Interviewer: The target is a bacterial MoaD/ThiS family protein: MLCATSACRQLVSDRILRTAAPISRTRRLFSKRASSASNFFPSITFHLPTALRRYSGGLADLPVSAATVRAALLELGKSQPALYRNLCDETGALRRHLNVFVNSDHMRDRSGLDTPLSDGDVLTILAAVSGG

The starting nanobody, numbered sequentially, is: QVQLQESGGGLVQPGGSLRLSCAASGDLSSFNTVGWYRQAPGHQRELVAVKSSSGGTAYTESVKGRFTISRDNARKMVYLQMNSLKPEDTAVYYCNALKRYYSGGTVEYDHYWGQGTQVTVSS

In silico complex, binder last:
Amino acid sequence: MLCATSACRQLVSDRILRTAAPISRTRRLFSKRASSASNFFPSITFHLPTALRRYSGGLADLPVSAATVRAALLELGKSQPALYRNLCDETGALRRHLNVFVNSDHMRDRSGLDTPLSDGDVLTILAAVSGG
Amino acid sequence: QVQLQESGGGLVQPGGSLRLSCAASGDLSSFNTVGWYRQAPGHQRELVAVKSSSGGTAYTESVKGRFTISRDNARKMVYLQMNSLKPEDTAVYYCNALKRYYSGGTVEYDHYWGQGTQVTVSS
């Protein structure tokens, strides 16, 4: 099975690194990637602040399939038009008091609404703290 | 590791009804949401209905009043009752479940998908 060439050395190194990784962390990260059955666009989830859940029928977690933050917001609007209107204005811009994080990164520290998404990404919506 | 398996799809006339079923291999009460998505040929997968563990529901606008999501935790089943079916409801329907957890102070999700069941509404 194993050979002595440089290609086999790389395959062996990859296997060693996989077996040396912490089982629970690596299995969770690996399982999360493997469990995301994407068609053409990534499967992502909105995590909504309490104040917005009245527009989502009480849901805290809303999964959608989309390649960018902008596309994700538009997909959200197909099932939750009132929620979308509370997130974005008529031009499609995010309302000023809202912050959107892609995982732990604020989207403005990336490409804003054009930030690309990957399977398993979480879009966390938070209201700005008053006085800010 | 939870497995989801859909059934109940088929061919139906416009105005007809179907009930989709989704059998889970594990305890449904551990999921934050269960739901149904659909994908028509040439379209992206879209949310149809979702139900939280606390009972909250959401539906895509085109199915409101016609479709109802429900769950039976004792039988480990999720259902989609589809009434007043239209040709535009033709799609492969997928069962979905989400489990939320926290990792390093952020919210993360495990996604679980079934294999899909075909619904065809012929005019």

Designer: All structures and binding outcomes here come from computation rather than measurement.

Interviewer: What does the first trial, Asp110Tyr/His111Tyr in CDR3, do?

Designer: Asp110 has no stable target contact, while His111 rests against target Ser43 and hydrogen-bonds to Thr45. Predicted affinity decreases sharply. No reliable binding mode emerges, and neither swap can be blamed separately.

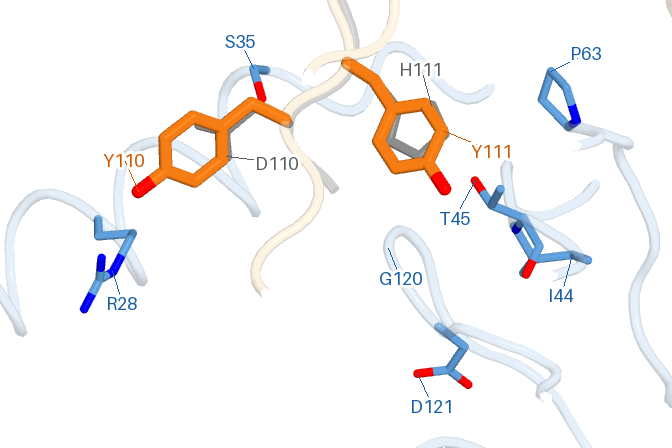
Asp110Tyr/His111Tyr is overlaid on the parent's pose near target Ile44 and Thr45, with old side chains gray, new ones orange and target residues blue. Dashes in these pictures mark polar contacts in a single prediction; a bond that most other predictions lack is treated as absent in the text.

Interviewer: And Tyr109Arg, in the same loop?

Designer: Tyr109 lies against target Thr45, Asp61 and Val122, hydrogen-bonding to His47 and Asp61. The variant underperforms in silico, and its placement is uncertain. Arginine could pair with Asp61, but probably cannot replace a flat ring that both covers the surface and donates a hydrogen bond.

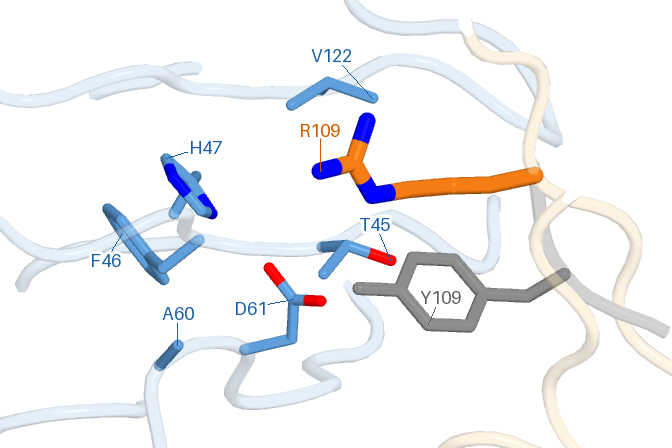
Tyr109Arg is shown with target Thr45, His47, Asp61 and Val122.

Interviewer: What about Thr33Val/Leu98Arg/Tyr109Gly/His111Tyr?

Designer: Thr33, in CDR1, grazes target Asp61, and Leu98, in CDR3, sits against target Thr45 and Pro63. Tyr109 and His111 touch the same strands. The set is predicted to be strongly deleterious, with no convincing complex. Losing the ring at 109 is one plausible cause among several.

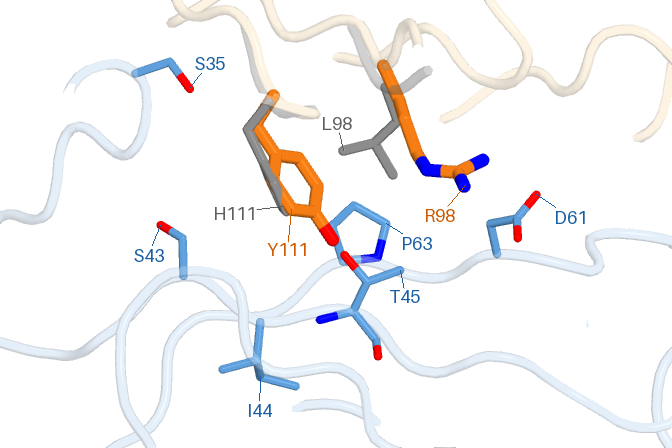
Leu98Arg and His111Tyr are overlaid on the parent's pose near target Ser43, Thr45 and Pro63.

Interviewer: How does Tyr109Lys fare?

Designer: It replaces the ring spanning target Thr45, Asp61 and Val122. Predicted affinity decreases steeply, and the binder finds no clear position. Again, a flexible positive chain seems a poor substitute for tyrosine, even beside an aspartate.

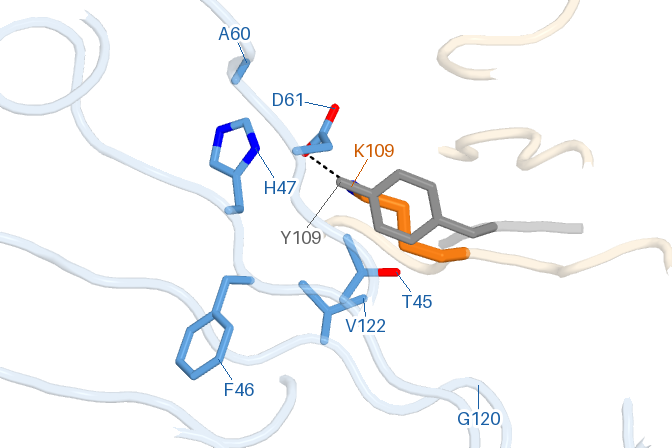
Tyr109Lys is shown with target Thr45, His47, Asp61 and Val122.

Interviewer: And Leu98Lys/Arg100Glu?

Designer: Leu98 touches target Thr45 and Pro63, while CDR3's Arg100 leans on target His47 and forms a salt bridge with Asp61. This pair underperforms badly in silico, without a dependable pose. Glutamate probably turns attraction to Asp61 into repulsion, though the lysine may also contribute.

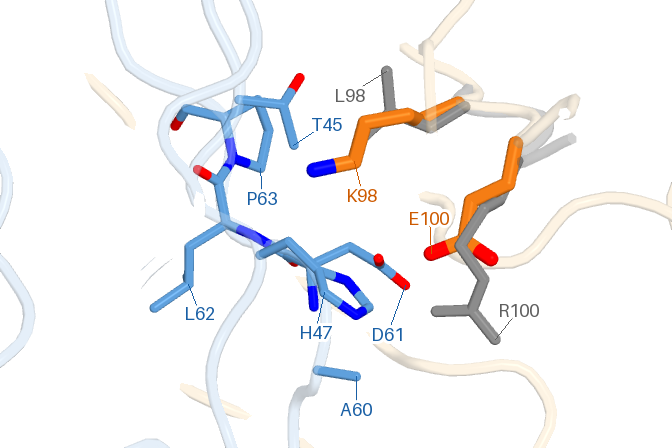
Leu98Lys/Arg100Glu is overlaid on the parent's pose near target Thr45, Asp61 and Pro63.

Interviewer: What happens with Ser52Trp/Val107His?

Designer: Ser52, in CDR2, brushes target Leu59, and Val107, in CDR3, rests on target His47. The swaps are predicted to be highly deleterious. The complex is poorly defined, and either larger side chain might crowd the interface.

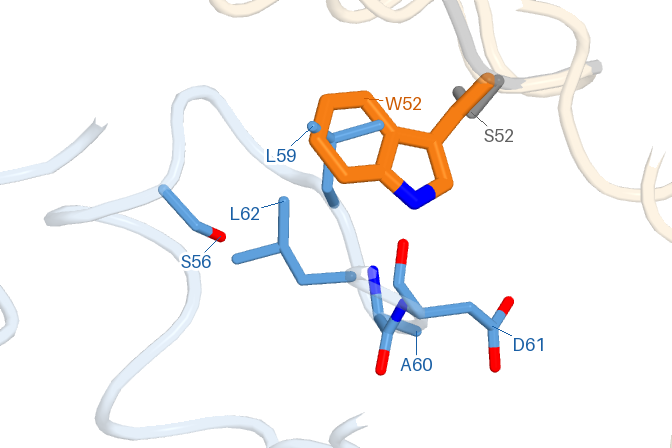
Ser52Trp is overlaid on the parent's pose near target Leu59 and Asp61.

Interviewer: And Phe31Met/Lys51Arg/Val107Pro/His111Tyr?

Designer: Phe31, in CDR1, has no lasting target contact, and Lys51, in CDR2, skims target Leu59. Val107 meets target His47, and His111 meets Ser43 and Thr45. Predicted affinity increases, making this the parent. Pro107 touches target Val122 as well as His47, Tyr111 keeps the bond to Thr45, and positions 31 and 51 stay peripheral. The binder shifts, and its Tyr37 loses a hydrogen bond to the target's Pro63 backbone. Proline may stiffen the loop usefully, but no swap is isolated.

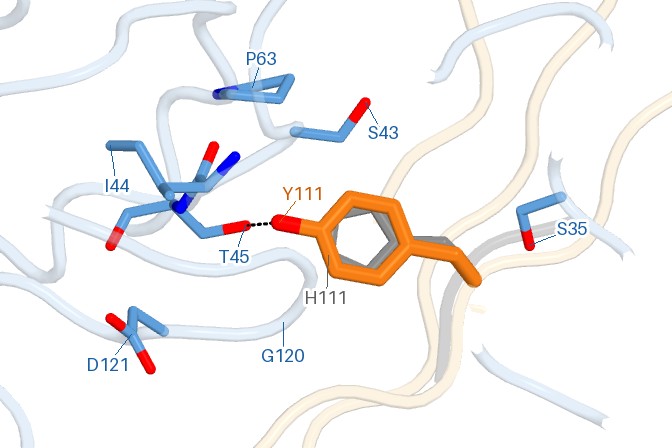
His111Tyr is shown with target Ser43 and Thr45.

Interviewer: On that parent, what does Thr33His/Gly56Ser do?

Designer: Thr33 only grazes target Asp61, and CDR2's Gly56 lightly touches target Gly57 and Leu59. The variant underperforms in silico. His33 hydrogen-bonds to Asp61, while Ser56 bonds to the Gly57 backbone and meets Leu59. However, the binder moves, parting its Gln44 from target Phe40 and its Arg100 from target His47. The new bonds may not repay those losses.

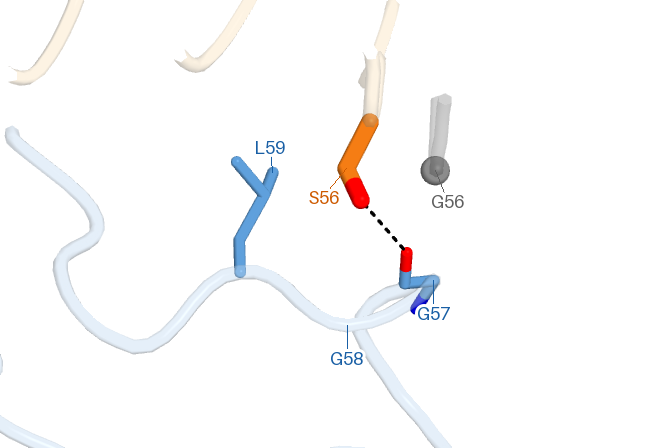
Gly56Ser is shown with target Gly57 and Leu59.

Interviewer: What about Glu108Arg/Asp110Tyr, in CDR3?

Designer: Glu108 has a glancing contact with target Val122, and Asp110 has nothing stable. The pair is predicted to be beneficial and becomes the parent. Arg108 hydrogen-bonds to target Asn103, while Tyr110 stays unengaged. Shedding negative charge may suit the target's acidic loop around Asp119 and Asp121. Both tyrosines from the first trial are now present, so their effect apparently depends on context.

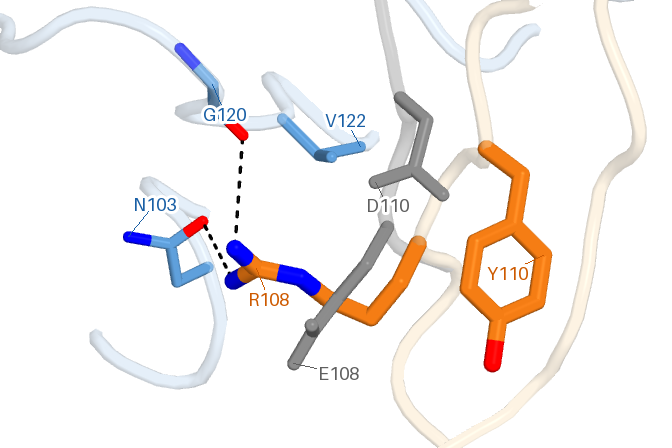
Glu108Arg/Asp110Tyr is shown with target Asn103, Gly120 and Val122.

Interviewer: And Thr33Asn/Pro107Gly?

Designer: Thr33 is just within reach of target Asp61, while Pro107 nestles against target His47, Val122 and Thr124. Predicted affinity decreases greatly, and no trustworthy pose remains. Glycine removes that packing and probably loosens the loop, although Asn33 could share the blame.

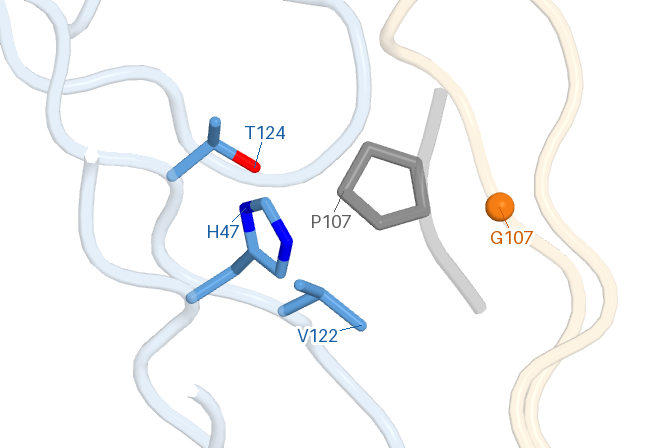
Pro107Gly is overlaid on the parent's pose near target His47, Val122 and Thr124.

Interviewer: How does Tyr111Glu compare?

Designer: Tyr111 hydrogen-bonds to target Thr45. This swap is predicted to be deleterious. Glu111 bonds to target Ser43 instead, and the binder shifts, gaining contacts with target Lys78 and Gln80. A ring reaching Thr45 may suit this strand better than a carboxylate does.

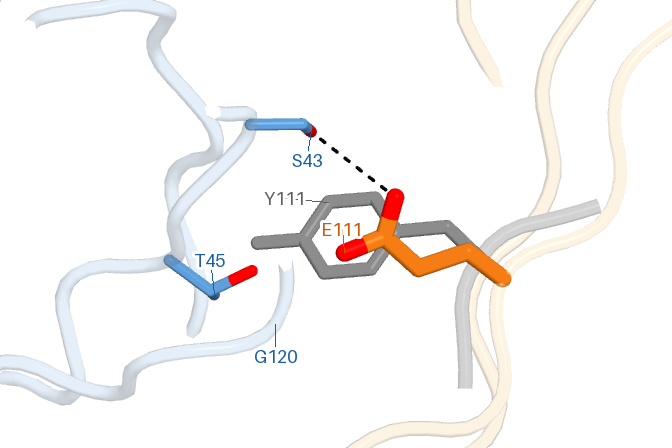
Tyr111Glu is shown with target Ser43 and Thr45, the parent overlaid on the new pose.

Interviewer: And Tyr59Ile/Tyr109Gln?

Designer: Tyr59, in CDR2, brushes target Ser79. Tyr109 covers target Thr45, Asp61 and Val122, hydrogen-bonding to Asp61. The variant underperforms in silico by a wide margin. Ile59's backbone bonds to target Gln80, and Gln109 bonds to target Thr45 and the Asp121 backbone but abandons Asp61. The binder shifts, adding backbone bonds elsewhere while its Pro107 leaves target His47. Losing the tyrosine's hold on Asp61 may outweigh the additions, though Ile59 is not tested alone.

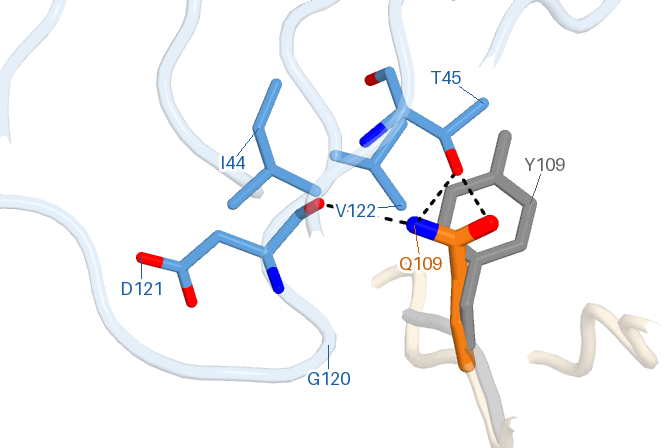
Tyr109Gln is shown with target Thr45, Asp121 and Val122, the parent overlaid on the new pose.

Interviewer: What does Leu98Gly do?

Designer: In this parent, Leu98 only just reaches target Pro63. Predicted affinity increases, and the variant becomes the parent. Gly98 makes no stable contact, but the binder resettles: framework Gln39 and Arg45 meet target Phe40, and Gln44 bonds to the target's Asn39 backbone. Pro107 leaves target His47, and Tyr109 leaves Val122. Removing bulk may permit this fit, whereas the earlier arginine and lysine added bulk and charge.

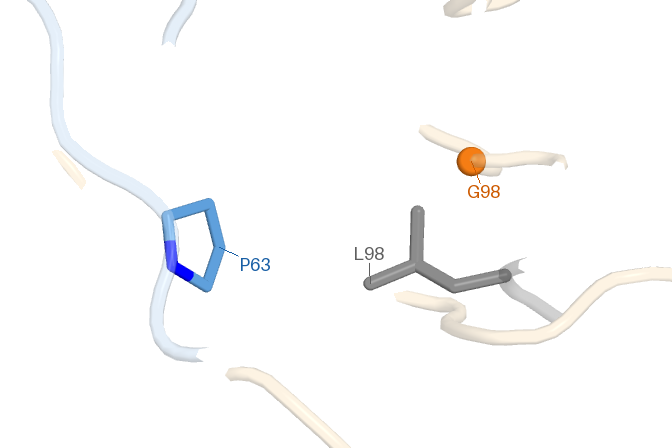
Leu98Gly is shown with target Pro63.

Interviewer: And Arg51Lys/Tyr111His?

Designer: Arg51 has no persistent target contact, while Tyr111 lies against target Ser43 and bonds to Thr45. Restoring these starting residues is predicted to be neutral, so the parent stays. Lys51 is also unengaged, and His111 keeps Ser43 without the Thr45 bond. Either ring seems adequate here.

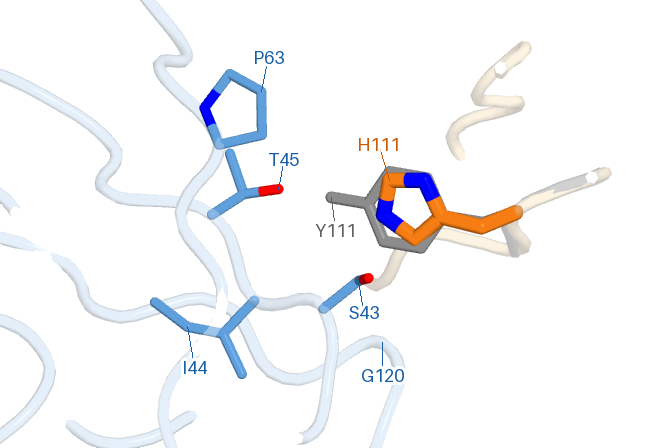
Tyr111His is shown with target Ser43 and Thr45.

Interviewer: What about Arg51Lys/Arg100Tyr/Arg108Glu/Tyr109Ala?

Designer: Arg51 is unengaged, but Arg100 forms a salt bridge with target Asp61, and Arg108 forms one with Asp121 while bonding to the Asp119 backbone. Tyr109 lies on target Thr45, bonds to Asp61 and pairs backbones with Gly120. Predicted affinity decreases drastically, leaving no credible pose. Removing the salt bridges and the ring together probably dismantles CDR3's hold, though their shares are unknown.

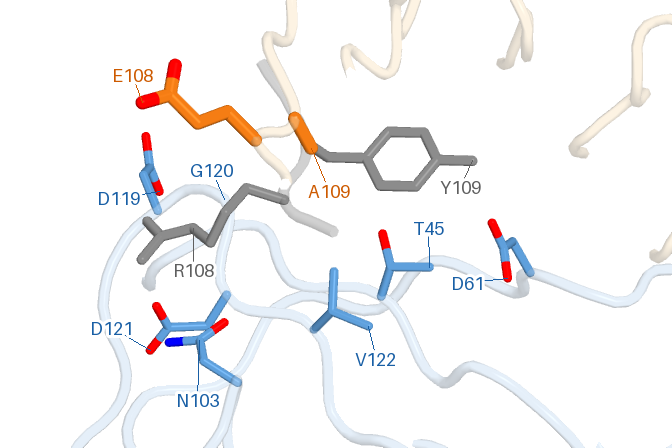
Arg108Glu and Tyr109Ala are overlaid on the parent's pose near target Thr45, Asp61 and Asp121.

Interviewer: Which design is best overall?

Designer: The one carrying Phe31Met/Lys51Arg/Leu98Gly/Val107Pro/Glu108Arg/Asp110Tyr/His111Tyr. It far outperforms the start in silico, with a confidently predicted interface.

Its sequence is: QVQLQESGGGLVQPGGSLRLSCAASGDLSSMNTVGWYRQAPGHQRELVAVRSSSGGTAYTESVKGRFTISRDNARKMVYLQMNSLKPEDTAVYYCNAGKRYYSGGTPRYYYYWGQGTQVTVSS

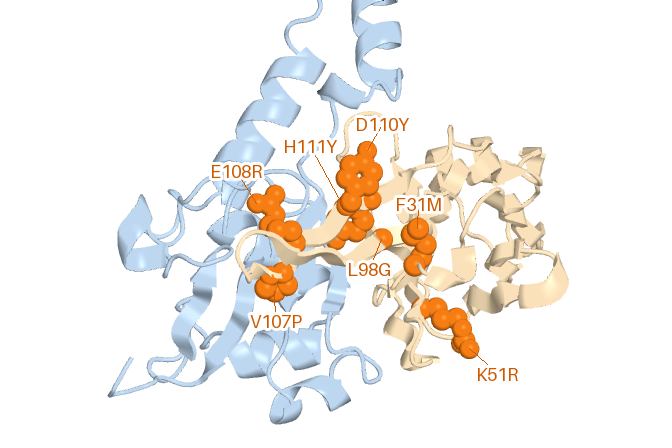
The final complex shows the target in pale blue, the binder in pale orange and the changed side chains as orange spheres.

Interviewer: What does this target want from a binder?

Designer: The predictions favor a CDR3 with tyrosine at 109, covering target Thr45 and bonding to Asp61, and arginines at 100 and 108 facing target Asp61 and Asp121. They favor tyrosine or histidine at 111 beside target Ser43, and glycine at 98. Proline at 107 is also favored, though never isolated.

Around that core, the binder's framework meets target Phe40 and Phe41, its Leu47 and Val50 give nonpolar cover to target Pro63, and its residues 57, 59 and 61 make backbone hydrogen bonds to target Gly57, Gln80 and Ser79.

The predictions argue against replacing Tyr109 or putting glutamate at 111. From combined swaps, they less firmly disfavor acids facing the target's aspartates, long positive chains at 98, tryptophan at 52, and glycine or histidine at 107. Extra hydrogen bonds seem a poor trade when they displace CDR3's existing hold.